The target is a bacterial DUF2442 domain-containing protein.

Target sequence (possibly one domain of the protein): MFPKVVQVVPMKDYTVYVYFEDGKIVCYDMKNMLDKEIFKPLKDISVFTDTCTVMNDTLAWDISGNRDACKCIDIDPDTLYELPYCKEKIA

Starting minibinder sequence: SKLEEFVRRVESSGASVEVEEDDKLVKVIMRKGNKEVKLRIFKEGSHVHRYVYDIKTKEFLELKPINLPGNVVKGDVSDEDLEELINIVVEALQ

Here is the predicted structure of the unmutated complex.
């Protein structure tokens, strides 16, 4: 069974709390990824927080604004699922 | 099938290929040298997501969204688009 993300909560320090369908919660830190070309739009913190959503059953950013699954930025949920459990504290 | 042809073509380039599947998604995991390319192909829809990793460091190297008008799993992708997908994957594994 493949990991499925059901909720994401972006924070203003470029981290995201990621909630999986089976109850696992991880904290994904994007700070070191923002220099990669495809992640460049996320350097704008308002884009990072305001477009963050679940698409393709994973952490994604709907940068087109149209919920187009082919034009989003998304993160491989297998990579997210391998992160250690995170405490369920979000602001 | 188009998926079987894709797998055969990538294996011909010297990569190993593993296919995993659930009720909505097919994962194709391809490895050559220090590189791994992973495709997530939804059974509904027309897109394929590519993730490239360095096997030694497990570091994410690049993401390139691949927007296909057809579906490789359903087999309605054009031969031209299938060739483009093959070329993108083979190049990423070098």
């Amino acid at each position: 069974m493949f990991p499925k993300v059901v909720q994401v909560v972006p924070m203003k320090d470029y981290t995201v709390y990621v909630y999986f369908e089976d109850g696992k919660i991880v904290c994904y830190d994007m700070k070191n990824m923002l220099d990669k070309e495809i992640f460049k739009p996320l350097k704008d913190i308002s884009v990072f927080t305001d477009t963050c959503t679940v698409m393709n059953d994973t952490l994604a950013w709907d940068i087109s604004g149209n919920r187009d699954a082919c034009k989003c930025i998304d993160i491989d949920p297998d990579t997210l699922y391998e992160l250690p459990y995170c405490k369920e504290k979000i602001a | 099938s188009k998926l079987e042809e894709f797998v055969r073509r990538v294996e011909s380039s010297g990569a190993s290929v593993e296919v995993e599947e659930d009720d909505k998604l097919v994962k194709v995991i391809m490895r050559k040298g220090n590189k791994e390319v992973k495709l997530r192909i939804f059974k509904e829809g027309s897109h394929v997501h590519r993730y490239v990793y360095d096997i030694k460091t497990k570091e994410f190297l690049e993401l390139k969204p691949i927007n296909l008008p057809g579906n490789v799993v359903k087999g309605d992708v054009s031969d031209e688009d299938l060739e483009e997908l093959i070329n993108i994957v083979v190049e990423a594994l070098q």

All structures and binding outcomes described here are computed predictions, and none has been measured.

Q: The binder's Asp22, on its first strand, rests against the target's Phe2. What does p.Asp22Asn do?

A: Predicted affinity increases, and this variant becomes the parent sequence, on which further substitutions are made. Asn22 still meets Phe2, and the binder's Lys27 gains a hydrogen bond to the backbone of target Met1. A neutral amide may be a better neighbour for an aromatic ring than a carboxylate, which is costly to shield from water.

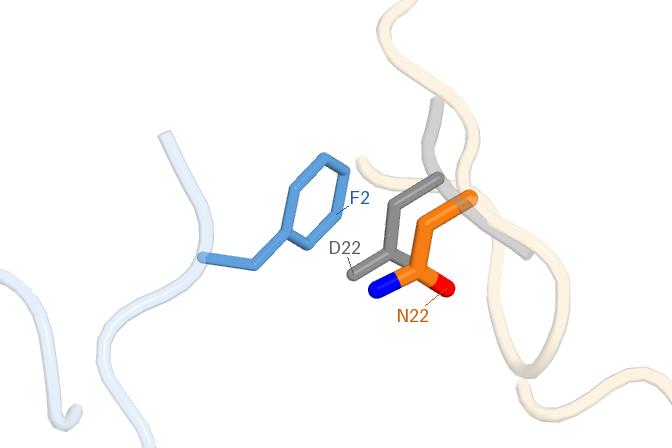
The p.Asp22Asn substitution beside target Phe2, with the old side chain gray, the new one orange and the target blue. Dashes in these pictures mark polar contacts in a single prediction; the description keeps to bonds found in a majority of the models.

Q: Pro65, on the binder's fifth strand, contacts target Cys70. How does p.Pro65Phe compare with the parent sequence?

A: Predicted binding is essentially unchanged, so the substitution is not kept. Phe65 reaches target Cys70, Cys72 and Asp74, and binder Glu59 gains a salt bridge with target Lys36. More contact need not help: covering the charged Asp74 with a ring may cost as much as the packing returns.

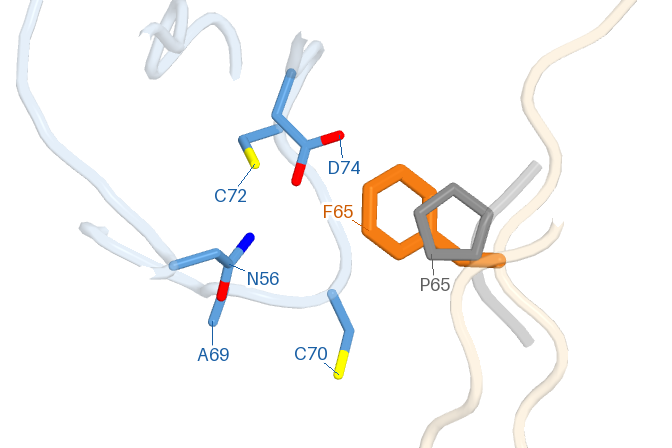
The p.Pro65Phe substitution with target Asn56, Ala69, Cys70, Cys72 and Asp74.

Q: Binder Asn22 and second-strand Leu25 both lie against target Phe2, while third-strand Lys38 forms salt bridges with target Asp76 and Asp78. What follows from combining p.Asn22Trp, p.Leu25Ile and p.Lys38Asn?

A: Computed binding goes down sharply. The variant cannot be placed reliably on the target, so its contacts are unknown. Loss of the positive charge facing the aspartates is a plausible cause, as is crowding around Phe2, but this trial cannot separate them.

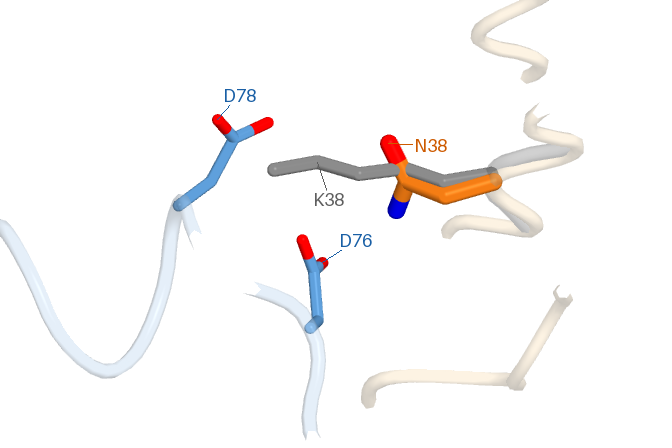
The p.Lys38Asn substitution, overlaid on the parent's pose, with target Asp76 and Asp78.

Q: Glu21, on the binder's first strand, only grazes target Phe2. What is the effect of p.Glu21Leu?

A: Predicted affinity stays about level, and the parent sequence stands. Leucine makes equally little contact with Phe2, suggesting that a hydrophobic side chain has little to bury itself against here.

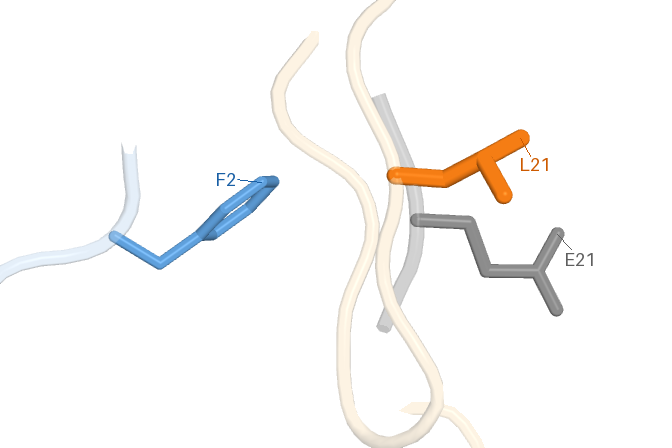
The p.Glu21Leu substitution near target Phe2.

Q: In the binder, Asn22 touches target Phe2, third-strand Phe42 leans on target Asn56, and fourth-strand His49 hydrogen-bonds to target Asn56 and Asp74. How do p.Asn22Asp, p.Phe42Ser and p.His49Pro fare together?

A: Predicted binding is much weaker. Asp22 still meets Phe2, but neither Ser42 nor Pro49 holds a lasting contact. The binder shifts, losing contacts that include its Lys24 salt bridge to target Asp57 and its Tyr53 hydrogen bond to target Asp76. Stripping the contacts around Asn56 probably hurts, and proline may distort the strand, though the substitutions are not tested separately here.

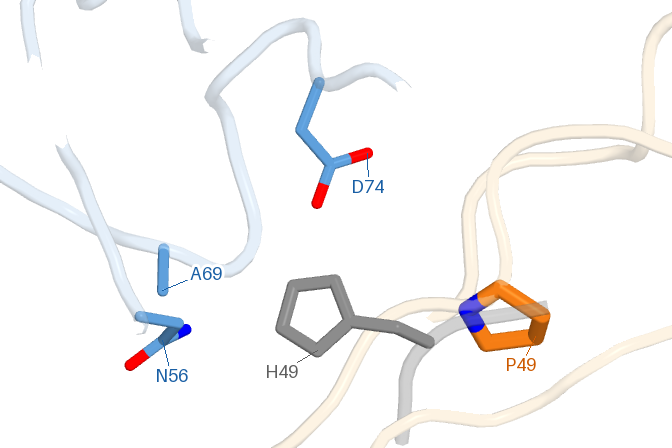
The p.His49Pro substitution with target Asn56, Ala69 and Asp74.

Q: The binder's first-strand Glu20 hydrogen-bonds to the backbone of target Met1 and lies against Phe2. What happens with p.Glu20Ile?

A: Computed binding hardly moves, and the substitution is set aside. Ile20 keeps the Phe2 contact but cannot make the hydrogen bond. Its nonpolar surface may just offset that loss.

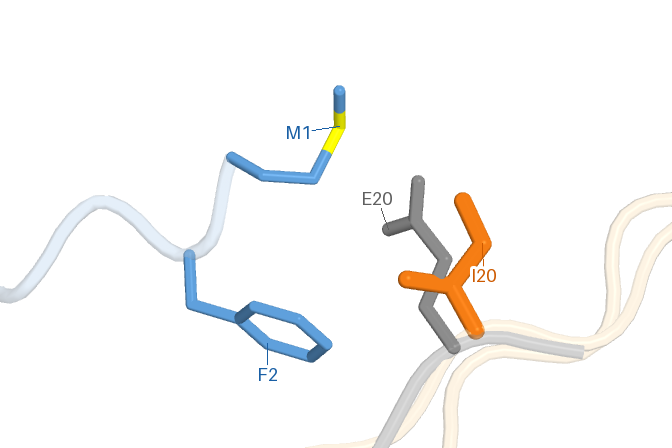
The p.Glu20Ile substitution beside target Met1 and Phe2.

Q: Arg40, on the binder's third strand, hydrogen-bonds to the backbone of target Asn56 and rests on Pro77. Binder Lys38 pairs with target Asp76 and Asp78, and binder Asn22 meets target Phe2. What comes of p.Asn22Tyr, p.Lys38Tyr and p.Arg40Leu?

A: The combination is expected to reduce affinity greatly. No dependable bound arrangement emerges, so no new contacts can be described. Removing two positive charges beside an acidic patch is a likely reason, although the bulkier residue at position 22 could contribute.

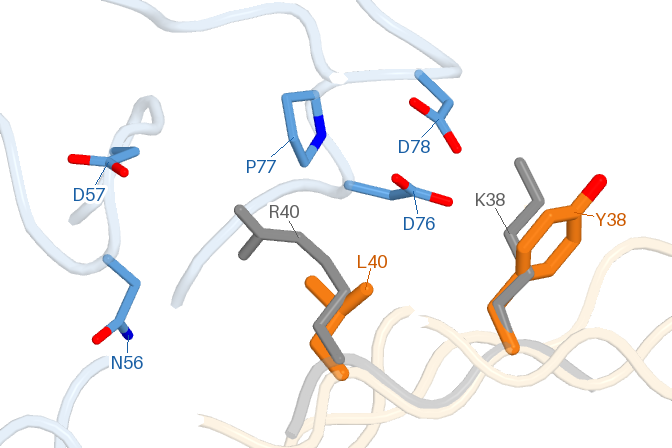
The p.Arg40Leu and p.Lys38Tyr substitutions, overlaid on the parent's pose, with target Asn56, Asp57, Asp76, Pro77 and Asp78.

Q: Binder Glu20 still contacts target Phe2 and hydrogen-bonds to the Met1 backbone. What does p.Glu20Phe do?

A: Predicted binding is improved, and Phe20 joins Asn22 in the parent sequence. The new ring lies against Phe2, without the hydrogen bond. Elsewhere, binder Lys38 settles against target Asp76, and binder Phe60 against target Ile75. Since isoleucine makes no difference here, the benefit probably comes from the ring's size or aromatic character rather than hydrophobicity alone.

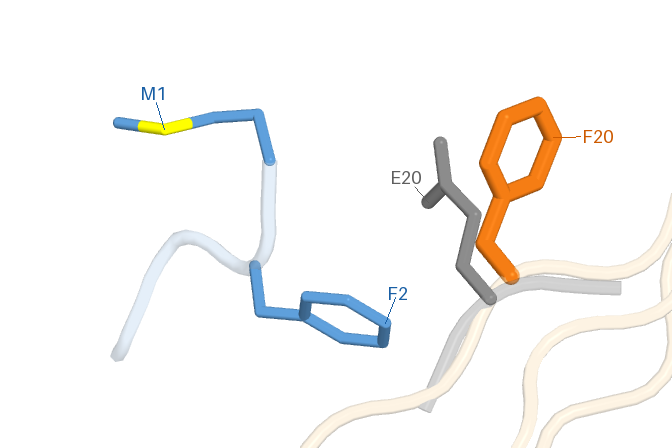
The p.Glu20Phe substitution beside target Met1 and Phe2.

Q: Binder His49 touches target Asn56 and hydrogen-bonds to Asp74. On the binder's fifth strand, Phe60 contacts target Ile75, while Glu62 has no regular partner. What is the result of p.His49Lys, p.Phe60Leu and p.Glu62Asp?

A: Predicted affinity decreases. Lys49 forms a salt bridge with Asp74 and a hydrogen bond to the backbone of target Ala69. Leu60 meets target Phe39 and makes a backbone hydrogen bond to target Lys36, and Asp62 stays unengaged. However, binder Leu63 loses target Ile38 and Phe39, and binder Tyr51 no longer presses against Asp74. The lost packing may outweigh the new polar bonds, but no single substitution can be blamed from this trial.

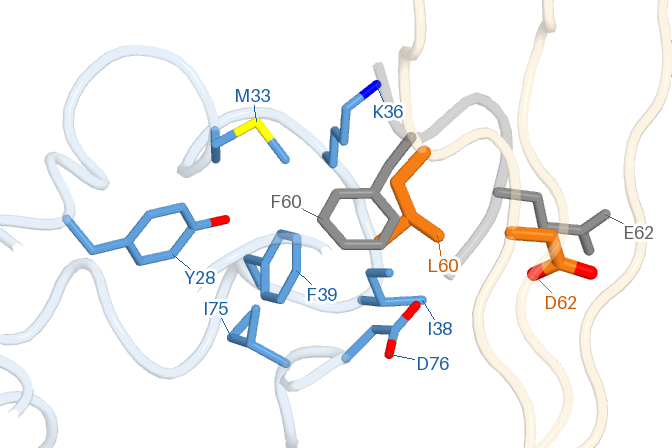
The p.Phe60Leu and p.Glu62Asp substitutions with target residues including Lys36, Ile38, Phe39 and Ile75.

Q: Val72 sits in a binder loop and makes no persistent contact with the target. How does p.Val72Leu fare?

A: Computed binding goes down. Leu72 does not engage the target either, yet binder Tyr53 loses its packing against target Asp76, and binder Leu63 leaves target Ile38 and Phe39. The larger side chain may act indirectly through the binder's fold.

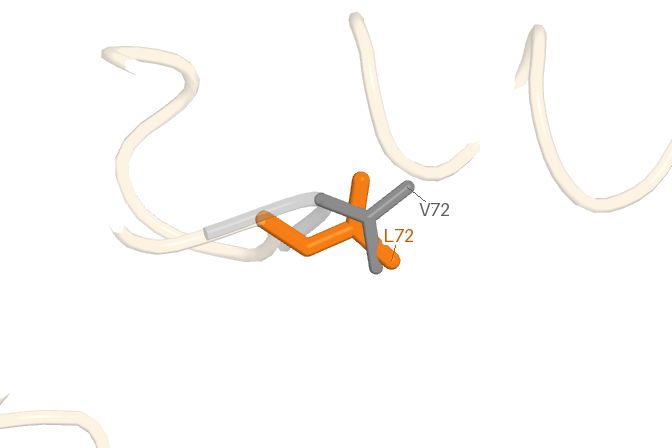
The p.Val72Leu substitution, with no target residue close enough to draw.

Q: Binder Phe60 rests against target Ile75. What does p.Phe60Leu do on its own?

A: Predicted binding is weaker. Leu60 contacts target Phe39 in place of Ile75, and binder Leu63 again loses Ile38 and Phe39, although binder Phe20 picks up target Met1. Leucine seems to fit this hydrophobic patch less well than the ring does. That could account for the decrease in the earlier combination containing it.

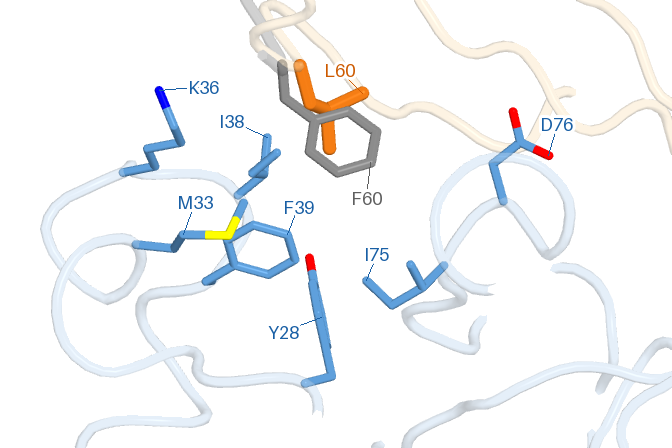
The p.Phe60Leu substitution with target residues including Met33, Ile38, Phe39 and Ile75.

Q: Binder His49 engages target Asn56 and Asp74, binder Phe60 meets target Ile75, and the binder's fifth-strand Lys64 has no stable target contact. What happens with p.His49Pro, p.Phe60Lys and p.Lys64Phe?

A: This set is expected to reduce affinity. Pro49 only brushes Asp74, Lys60 skims target Lys36, Ile75 and Asp76, and Phe64 finds no partner. Binder Asn67 also loses target Cys70. Proline cannot donate a hydrogen bond and lysine is a poor match for a hydrophobic patch, so both may contribute.

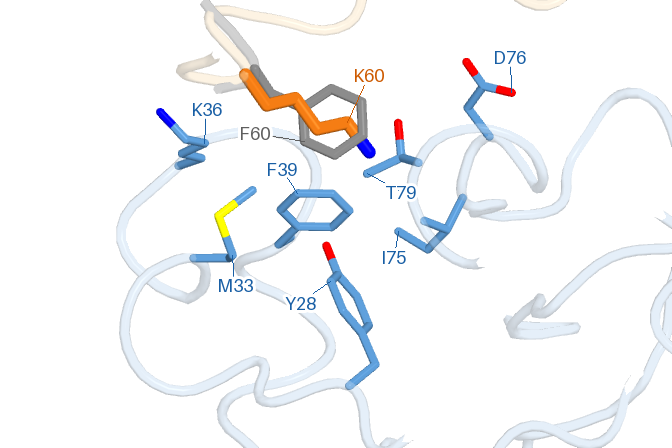
The p.Phe60Lys substitution with target residues including Lys36, Phe39, Ile75 and Asp76.

Q: Asn87, in the binder's second helix, has no consistent contact with the target. What is the effect of p.Asn87Ser?

A: Predicted binding is reduced. Ser87 likewise stays off the target, and the contacts do not explain the result.

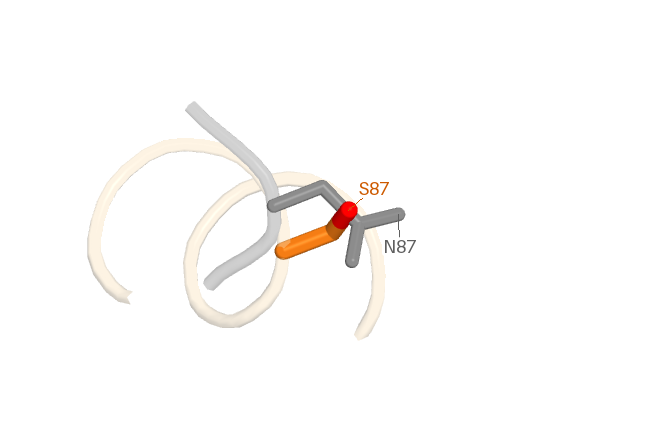
The p.Asn87Ser substitution, with no target residue near enough to show.

Q: Phe42, on the binder's third strand, lies against target Asn56. What does p.Phe42Ser do alone?

A: Predicted affinity decreases steeply. Ser42 makes no lasting target contact, and the fifth-strand contacts rearrange: binder Phe60 trades target Ile75 for Phe39, while binder Leu63 trades Phe39 for target Asp74. The broad ring over Asn56 probably helps seat the whole sheet. Its removal could be enough to explain the large drop in the earlier trial that included it.

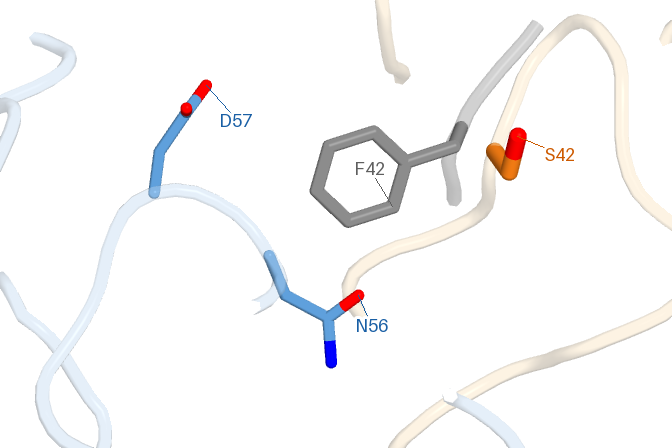
The p.Phe42Ser substitution with target Asn56 and Asp57.

Q: The binder's fifth-strand Asn67 touches target Cys70. How does p.Asn67Met compare?

A: Computed binding goes down. Met67 still touches Cys70, while binder Lys27 gains packing against target Asp78, and binder Phe60 against target Phe39. These contacts offer no clear reason for the decline.

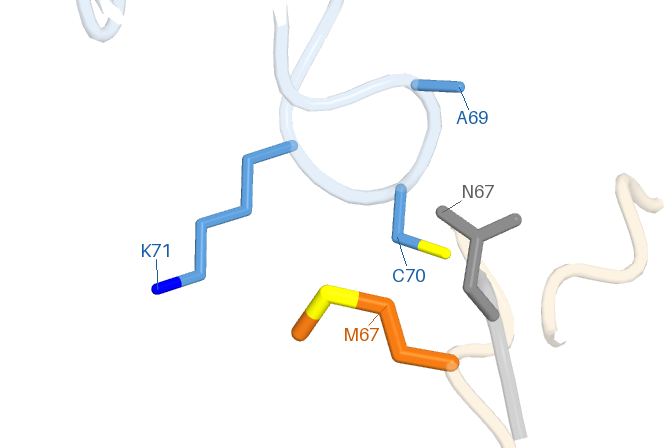
The p.Asn67Met substitution with target Ala69, Cys70 and Lys71.

Q: Binder Lys38 lies along target Asp76 and forms salt bridges with it and Asp78. What follows from p.Lys38Thr?

A: The variant has weaker predicted binding. Thr38 scarcely reaches Asp76 and the salt bridges are gone, although binder Lys27 now presses against Asp78. This acidic patch appears to need a long, positively charged partner, which also fits the two earlier combinations that remove Lys38.

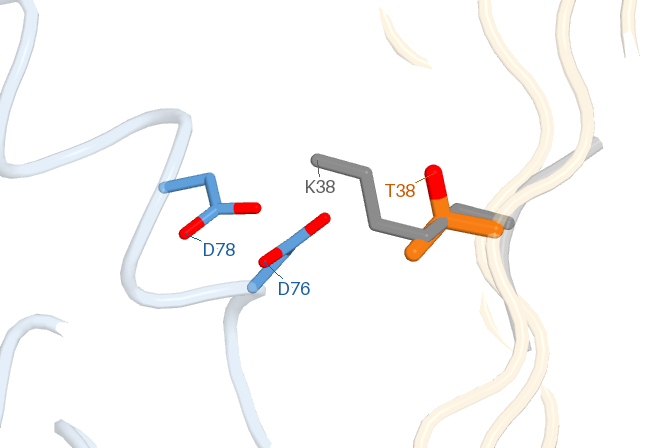
The p.Lys38Thr substitution with target Asp76 and Asp78.

Q: Binder His49 contacts target Asn56 and hydrogen-bonds to Asp74, binder Glu62 has no regular partner, and binder Leu63, also on the fifth strand, rests on target Ile38 and Phe39. What is the result of p.His49Lys, p.Glu62Asp and p.Leu63Met?

A: Predicted binding is much stronger, and this variant becomes the parent sequence. Lys49 forms a salt bridge with Asp74 and hydrogen-bonds to the backbones of target Ala69, Cys70 and Cys72. Met63 keeps Ile38 and Phe39 and extends to Asp74, while Asp62 only grazes target Lys36 and Ile38. Binder Phe60 adds target Phe39, binder Leu61 makes a backbone hydrogen bond to Lys36, and binder Tyr53 moves its packing from target Asp76 to Thr79.

Lysine's ammonium group plausibly suits a site lined with backbone carbonyls and a carboxylate, and flexible methionine may adapt well to the neighbouring hydrophobic patch. Yet Lys49 and Asp62 also appear in the variant with Leu60 and Leu63, where predicted affinity decreases. The surrounding packing therefore seems to matter, and the credit belongs to the combination.

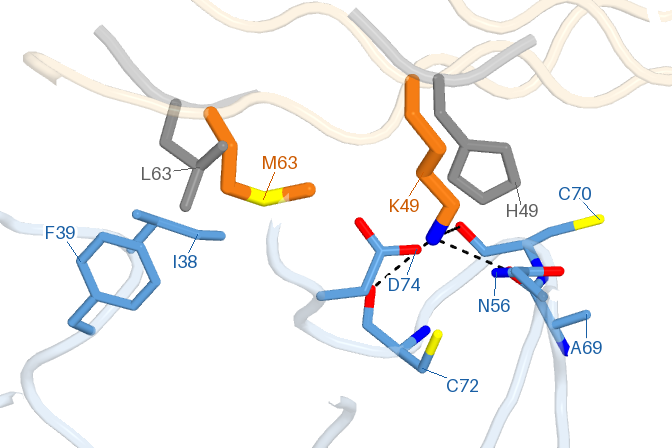
The p.His49Lys and p.Leu63Met substitutions with target Ile38, Phe39, Asn56, Ala69, Cys70, Cys72 and Asp74.

The best design overall carries p.Glu20Phe, p.Asp22Asn, p.His49Lys, p.Glu62Asp and p.Leu63Met. Its interface is modelled with confidence, and its predicted binding is far stronger than that of the starting design.

Final sequence: SKLEEFVRRVESSGASVEVFENDKLVKVIMRKGNKEVKLRIFKEGSHVKRYVYDIKTKEFLDMKPINLPGNVVKGDVSDEDLEELINIVVEALQ

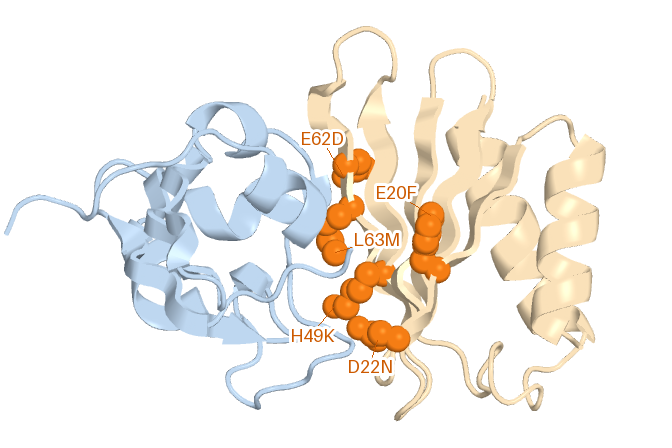
The whole final complex, with the target pale blue, the binder pale orange and the side chains that differ from the start as orange spheres.

The predictions favor a binder sheet that brings long, positively charged side chains to the target's acidic stretch. In the binder, Lys49 faces target Asp74 and the nearby loop backbone, Lys38 faces Asp76 and Asp78, and Lys27 faces Asp78. Binder Tyr51 and Tyr53 add hydrogen bonds to target Asp74, Asp76 and Thr79. Around target Asn56, the favored arrangement is a large ring at binder position 42, with binder Arg40 bonding to the target backbone and binder Lys24 pairing with target Asp57.

Two hydrophobic sites complete the modelled interface. Target Phe2 is best served by an aromatic ring at binder position 20 and a neutral amide at 22, alongside binder Leu25. The target patch of Met33, Ile38, Phe39 and Ile75 favors phenylalanine at binder position 60, accompanied in the best combination by methionine at 63.

The predictions argue against shrinking binder Phe42 or Phe60, removing the charge of Lys38, or placing methionine at 67. Proline at 49 and loss of Arg40 also look unfavorable, though they are seen only in combinations. The hydrophobic substitutions tried at binder positions 21 and 65 bring no computed gain, and positions away from the interface, such as 72 and 87, cannot be assumed free to change.